Designing a minibinder against protein ninG

The target is protein ninG, with this sequence: MLKAKKPKPKKCPICKTKFTPDRPLQIVCSPLCANKYQKRQKENQQKQAEDESRRNWRKRKADAKPLSHWKNMTQRVFNDYIRARDRGNGCISCGIKNAVSFHAGHFRTTKAASQLRFNEDNVHLQCSACNVHKSGDIGPYRLNLIKKIGLERVMALESNNEEHRYTREELDGIRALYRKKLRDIEKQHLEAA

The starting design is a 63-residue minibinder: MPYPYRDPYDLEDDAYNADPEEVLARYGREAIEATLARRERNRDDNNDADLLRALARLRRYLQ

Predicted starting complex, target first:
């Protein structure tokens, strides 16, 4: 007599009936449930293949995006962080606190100073009127910026002329940083309330 | 049960390439409306033509 263990009872995944397997690899209780099980496995395999195809298509689309796409995505998060940081400060240029909308306004523009695009000292809350209608002379901005961050830090912004070219990987890292900083500052605001 | 939209930028990222029906199923109506309202309040960030088209698709789908 060979050492054969009694098969443990199993629950059929199709009909939920307990059964004792006739052999160790038997998964279902009957030929009817075996057919249903095979159909489900085929359907699951098809869904998995479709999911993988969709993931691959999305990856190819992302890889084809220009650098400006990744810069814009990063800029939106950074700007949202600046608005949260400066909430309640009023416009850096005119001081008004009740404007219709506020921008993340740049002291030195991204065209003039690409290296300062994500510099927190270079970007402050500014009302739409001041942001849209500035004519290149930013005297009120500079004056109030000196009051806010000090002359030495403003002069550092003005003297930083090392143009910078961003990579996608660098932008992804900057974006991840500011997503975290935004979550942290919004948590602090909720706790202070 | 964790909410799938703890970080609102996941929804924005999906909006570029997902059908509005898929975005609605994944995040729910409330999360989409919050995203649309945030982008409307912060319009200076709306210089990305692809994002503007994606948001317009979502807005029309919810009407």
């Amino acid at each position: 007599m060979l050492k054969a263990k009694k098969p443990k009872p199993k629950k059929c995944p199709i009909c939920k009936t307990k059964f004792t397997p006739d052999r160790p690899l038997q998964i279902v209780c009957s030929p009817l449930c075996a057919n249903k099980y095979q159909k489900r496995q085929k359907e699951n395999q098809q869904k998995q293949a479709e999911d993988e195809s969709r993931r691959n298509w999305r990856k190819r689309k992302a890889d084809a995006k220009p650098l400006s796409h990744w810069k814009n995505m990063t800029q939106r998060v950074f700007n949202d962080y600046i608005r949260a940081r400066d909430r309640g400060n009023g416009c850096i240029s005119c001081g008004i606190k009740n404007a219709v909308s506020f921008h993340a306004g740049h002291f030195r523009t991204t065209k003039a100073a690409s290296q300062l695009r994500f510099n927190e000292d270079n970007v402050h809350l500014q009302c739409s009127a001041c942001n849209v209608h500035k004519s290149g002379d930013i005297g009120p901005y500079r004056l109030n910026l000196i009051k806010k961050i000090g002359l030495e830090r403003v002069m550092a912004l003005e003297s930083n002329n090392e143009e910078h070219r961003y990579t996608r990987e660098e932008l992804d890292g900057i974006r991840a940083l500011y997503r975290k900083k935004l979550r942290d500052i919004e948590k602090q605001h909720l706790e202070a309330a | 049960m964790p909410y799938p939209y703890r970080d609102p930028y996941d929804l924005e990222d999906d909006a570029y390439n997902a059908d509005p029906e898929e975005v609605l199923a994944r995040y729910g109506r409330e999360a989409i409306e919050a995203t649309l309202a945030r982008r409307e309040r912060n319009r200076d960030d709306n210089n990305d033509a692809d994002l503007l088209r994606a948001l317009a698709r979502l807005r029309r789908y919810l009407q």

Every structure here, and every effect on binding, is a computational judgment of a modelled interface rather than a measurement.

We begin with E40D and L51V. This mutant's complex is predicted to be far looser than that of the template, our best design so far, which for now is the starting one. Binder position 40, in helix 3, makes no steady contact with either side chain. In helix 4, V51 still rests against the target's R76, as leucine does. The smaller valine may cover that arginine less well, but the contacts hardly explain so large a drop.

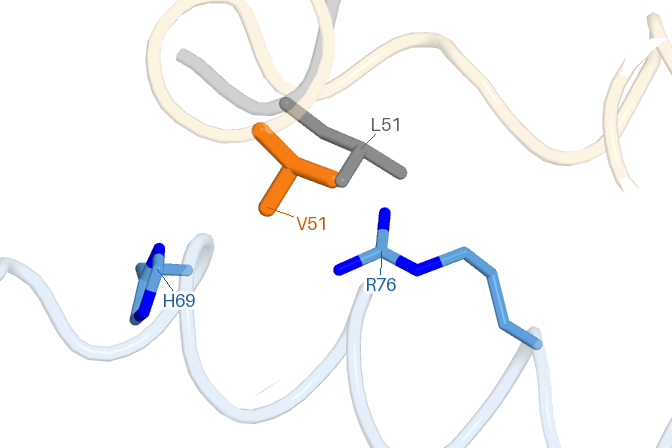
L51V beside the target's H69 and R76, with the old side chain in gray, the new one in orange and target residues in blue. Only one of the repeated predictions is pictured each time, with dashes for its possible hydrogen bonds; the text follows the consensus of the predictions, so the two can differ.

Next come Y9K, N42I, N47Q and D48S, a set computed to be strongly unfavorable. In the template, Y9 in helix 1 lies against the target's V77, R179 and L182 and hydrogen-bonds to its D80. In the binder's loop, N42 also bonds to D80, and D48 forms a salt bridge with the target's R76. The mutant has no reliable pose, so we can only infer that losing these contacts, and placing lysine near an arginine, is costly.

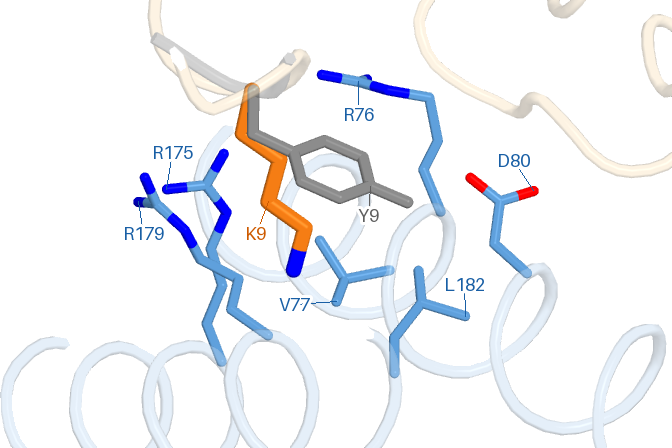
Y9K laid onto the earlier design's pose, among the target's R76, V77, D80, R175, R179 and L182.

For D10E, E12Y, N47S and D50E, the computed outcome is sharply negative. E10 only grazes the target's R179, Y12 leans on its R76, and E50 turns from its K65 to its H69. Each gives up a salt bridge. S47 gains contact with the target's N72 and R76, but apparently that cannot replace the charge pairing.

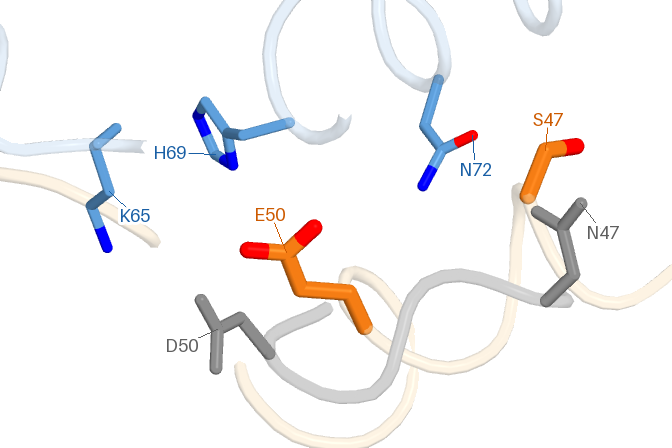
D50E and N47S with the target's K65, H69 and N72.

With Y16Q and N47S, the binder is predicted to hold the target less tightly. Y16, in helix 1, sits against the target's H69 and M73 and hydrogen-bonds to its R76, whereas glutamine only brushes the surface. S47 again settles against the target's N72, so the missing ring is the likelier cause.

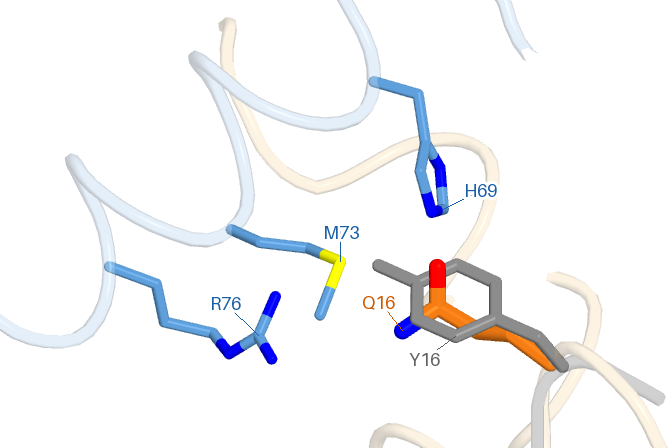
Y16Q with the target's H69, M73 and R76.

Carrying E33A and L51A, the binder is expected to underperform the template. Position 33, in helix 3, has no steady contact before or after, and A51 still touches the target's R76. Shrinking residue 51 again accompanies a loss, though a smaller one than with valine, so size cannot be the whole story.

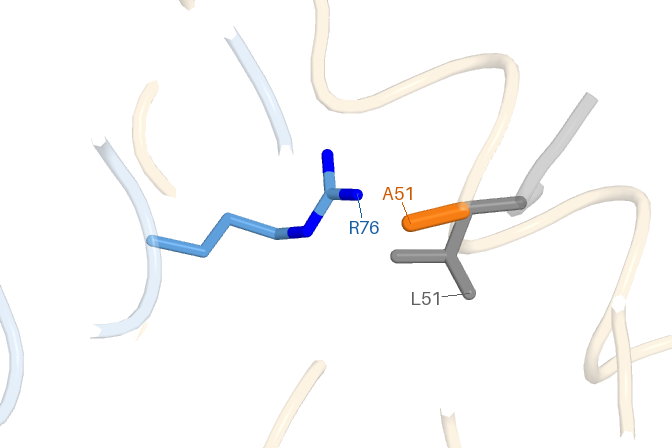
L51A beside the target's R76.

Now take E12D and D50E, whose complex is modelled as much looser than the template's. Both edits keep the charge and alter the reach. D12 loses the salt bridge to the target's R76, presumably because it is too short, while E50 again trades the target's K65 for a hydrogen bond to its H69. The right charge evidently needs the right length too.

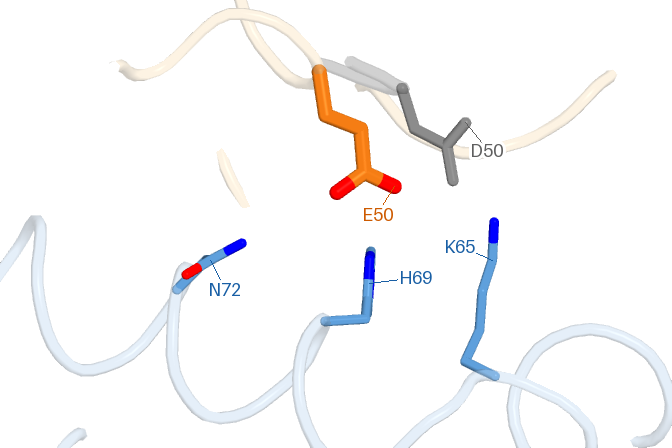
D50E with the target's K65, H69 and N72.

The pair A18M and L51F is computed to be favorable. Binder position 18, in a loop, makes no steady contact either way, while F51 takes over leucine's place against the target's R76. An aromatic ring offers arginine a broad, flat surface, which would fit the poorer showing of valine and alanine, although we cannot separate the two edits. Both go forward into the new template.

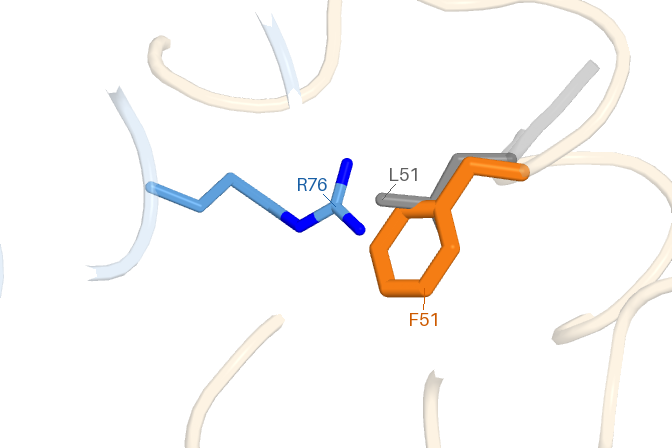
L51F beside the target's R76.

For D7A, D10K, E12S and Y16N, the computed result is heavily negative. In the template, D7 pairs with the target's R179 and R183, D10 with its R179 and E12 with its R76, while Y16 lies against its H69. No dependable pose emerges for the mutant. Stripping away acids and a ring, while setting lysine opposite arginine, plausibly leaves helix 1 little to hold.

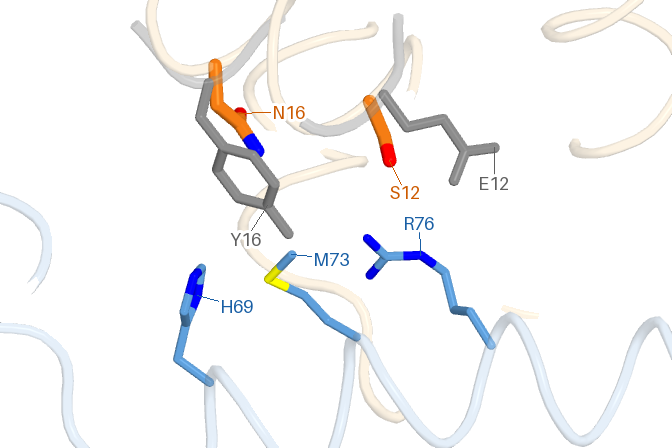
Y16N and E12S laid onto the earlier design's pose, with the target's H69, M73 and R76.

With D7E, Y9Q, N17E and D45W, the modelled binder grips less tightly. E7 keeps the salt bridge to the target's R183 but lets go of its R179. Q9 retains only R179 among tyrosine's partners, and W45 gives up aspartate's bridge to the target's R83 without finding another contact. E17 does move from the target's W57 to pair with its K61 and K65, but any benefit seems to be outweighed.

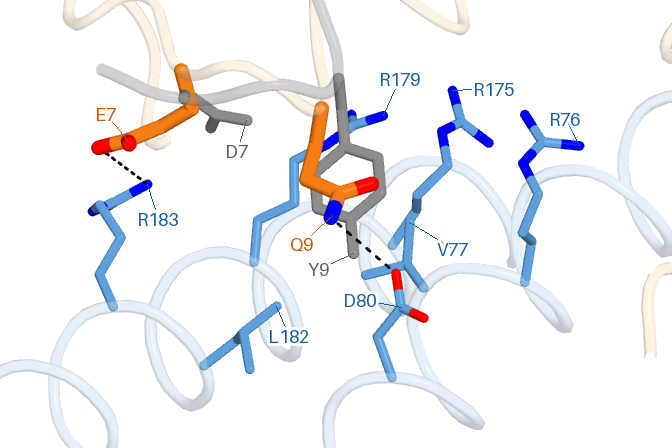
Y9Q and D7E among the target's R76, V77, D80, R175, R179, L182 and R183.

Rewrite the loop with D44L, N46E, N47T and D48N, and the binder is expected to fall far behind the template. D44 forms a salt bridge with the target's R83 and a hydrogen bond with its H103, and leucine can make neither. All the new side chains merely skim the target, and the binder's Y16 loses its bond to the target's R76. The loop has probably lost an anchor.

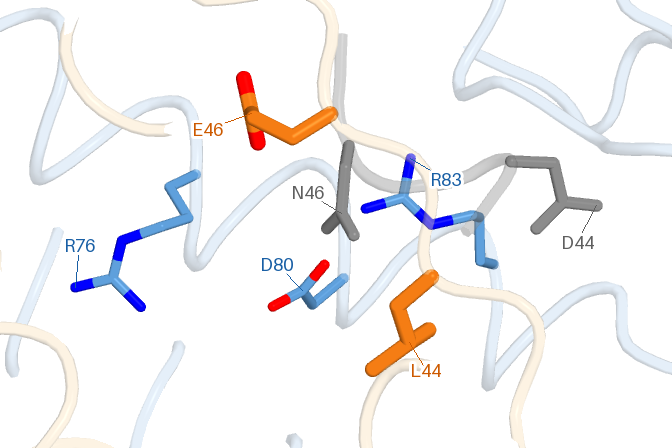
D44L and N46E, with the old binder laid onto the new pose, near the target's R76, D80 and R83.

The complex bearing D7L and D48N is predicted to be far looser than the template's. L7 lies against the target's R183 but cannot keep aspartate's bridges to R179 and R183. Binder position 48 is only lightly in contact before and after, though E12 loses its bridge to the target's R76. New salt bridges form elsewhere, yet removing acids beside these arginines appears to cost more.

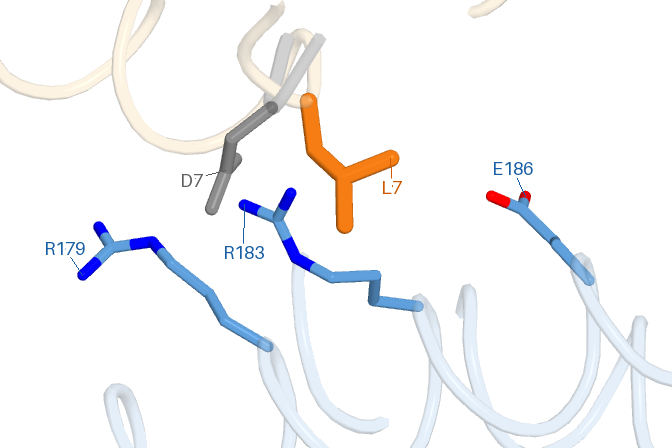
D7L with the target's R179, R183 and E186.

M18E together with A56R is computed to be unfavorable. E18 gains a salt bridge to the target's R58, and R56, in the binder's helix 4, stays out of steady contact, as alanine does. The contacts do not account for this loss, and they remind us that an added salt bridge guarantees nothing.

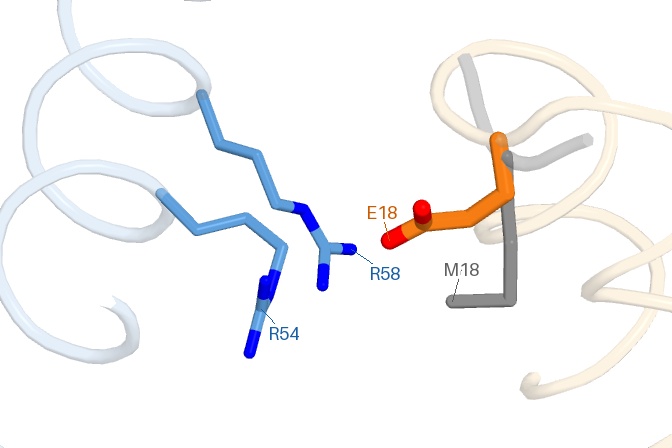
M18E with the target's R54 and R58.

For N17D, I32V, D45H and N46F, the computed outcome is positive. D17, at the end of helix 1, keeps contact with the target's W57, adds its K61 and forms a salt bridge with its K65, which the binder's D50 releases. F46 brings an idle loop position against the target's N72, Q75 and R76. H45 gives up the bridge to the target's R83 but also removes an acid from beside its D80, and V32 has no steady contact.

Elsewhere, the binder's P4 and Y5 settle against the target's L190 and L182, and D14 pairs with its R58. Broader packing and better placed charge may explain the gain, though no edit can claim it alone. All four enter the template.

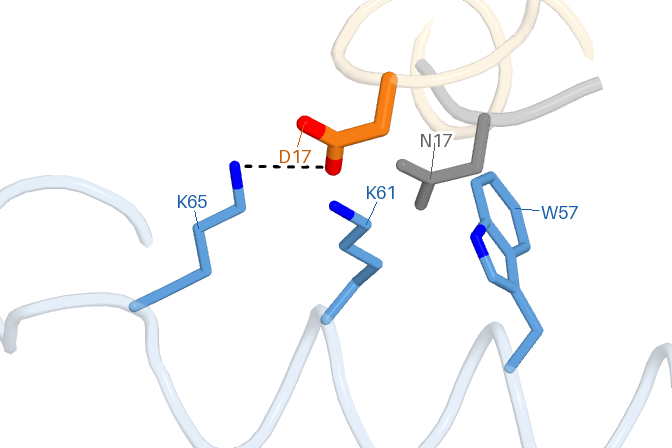
N17D with the target's W57, K61 and K65.

With D14H and Y16F, the binder is predicted to bind much less tightly. H14 loses the salt bridge to the target's R58. F16 stays against its H69 but leaves M73 and, lacking a hydroxyl, no longer bonds to R76. The pose shifts, and the binder's P4 and Y5 lose packing, which suggests that the old side chains help hold it in register.

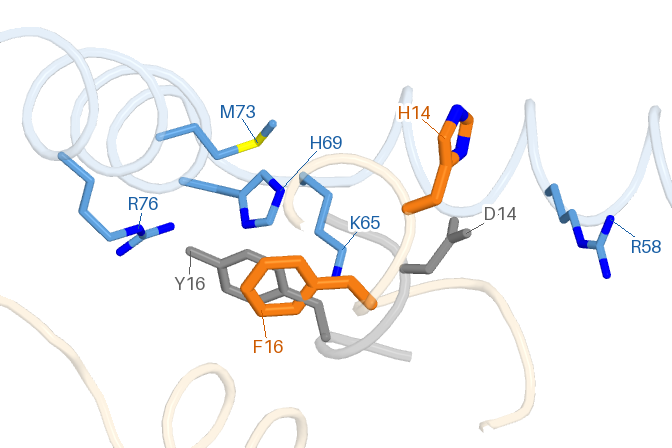
Y16F and D14H with the target's R58, K65, H69, M73 and R76.

Given Y5R, Y9H, R39M and F46E, the binder is expected to trail the template by a wide margin. The edits remove Y5's ring from the target's L182, R183 and E186, Y9's from around its V77, and F46's from its N72, Q75 and R76. They also remove R39's bridge to the target's D80. No pose is trustworthy, so lost packing is only a plausible explanation.

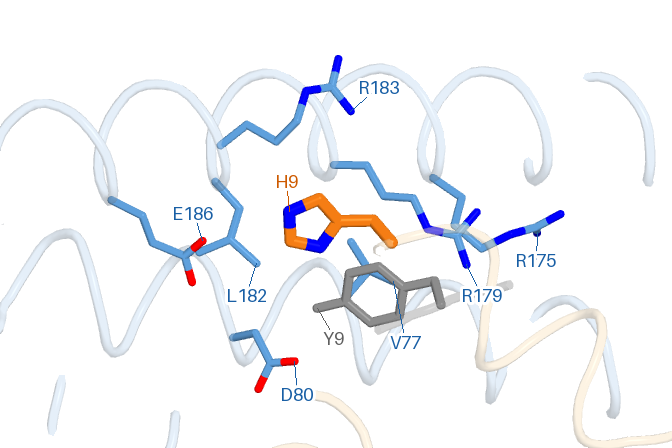
Y9H with the target's V77, D80, R175, R179, L182, R183 and E186.

The complex with Y5E, Y16H, D44R and D48S is modelled as far looser than the template's. Both tyrosines go, along with the acids at 44 and 48 that pair with the target's R83 and R76. The binder again cannot be placed with confidence, but an arginine at 44 might well be repelled by R83.

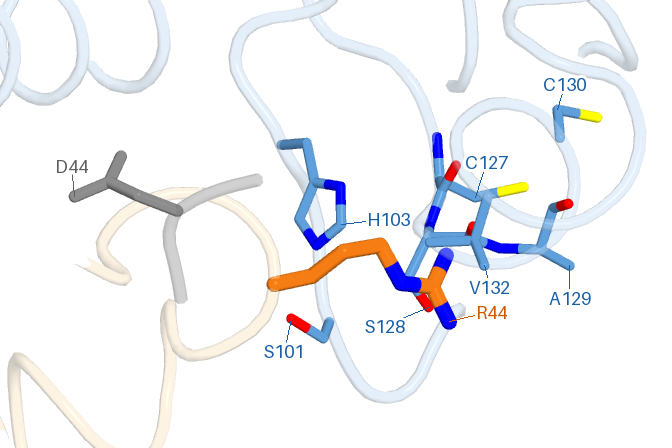
D44R laid onto the earlier design's pose, with the target's S101, H103, C127, S128, A129, C130 and V132.

R39K, D44I, H45T and D48K are computed to be highly unfavorable. K39 keeps its charge and H45 has only glancing contacts to lose, so suspicion falls on the acids. I44 cannot pair with the target's R83, and K48 puts a positive charge where aspartate meets its R76. With no reliable pose, this remains an inference.

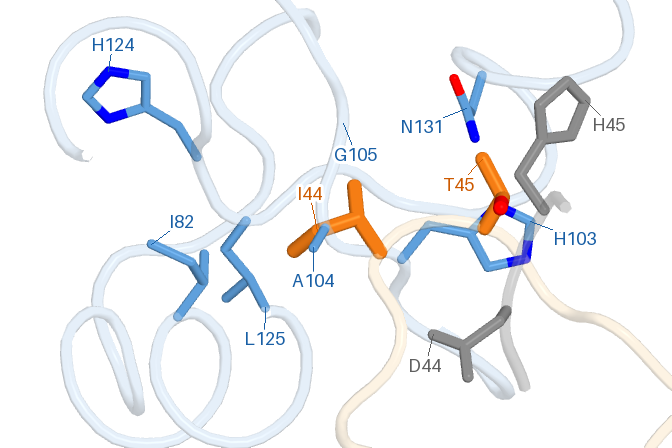
D44I and H45T laid onto the earlier design's pose, with the target's I82, H103, A104, G105, H124, L125 and N131.

Our best design therefore carries N17D, A18M, I32V, D45H, N46F and L51F. Its interface is confidently modelled, and it is predicted to bind far better than the starting design: MPYPYRDPYDLEDDAYDMDPEEVLARYGREAVEATLARRERNRDHFNDADFLRALARLRRYLQ

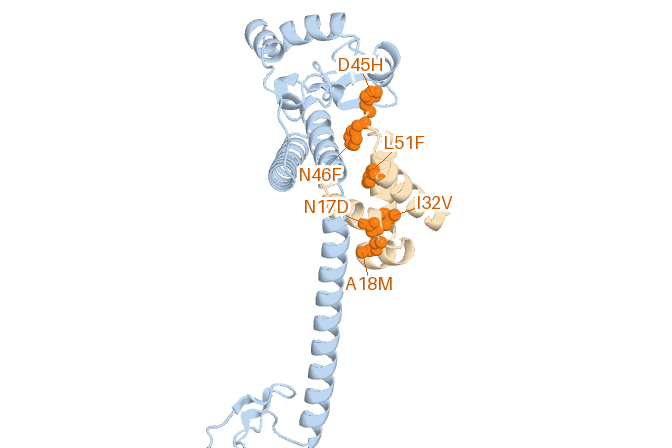
The whole final complex, with the target in pale blue, the binder in pale orange and side chains that differ from the start as orange spheres.

So what does ninG want? Since every mutant combines edits, we are reading patterns. The predictions favor acids placed to meet its basic side chains: the binder's D7 and D10 at the target's R179, D13 at R175, E12 and D48 at R76, D14 at R58, D17 at K65 and D44 at R83. The target's acidic D80 is met instead by the binder's R38 and R39.

They also favor aromatic packing among those charges. Binder positions 9 and 16 do best as tyrosine, which both packs and hydrogen-bonds, while Y5 covers the target's L182, and F46 and F51 lie against its R76. What they disfavor is trading these rings for small or polar side chains, neutralizing or reversing the acids at 7, 44 and 48, and assuming that aspartate and glutamate are interchangeable.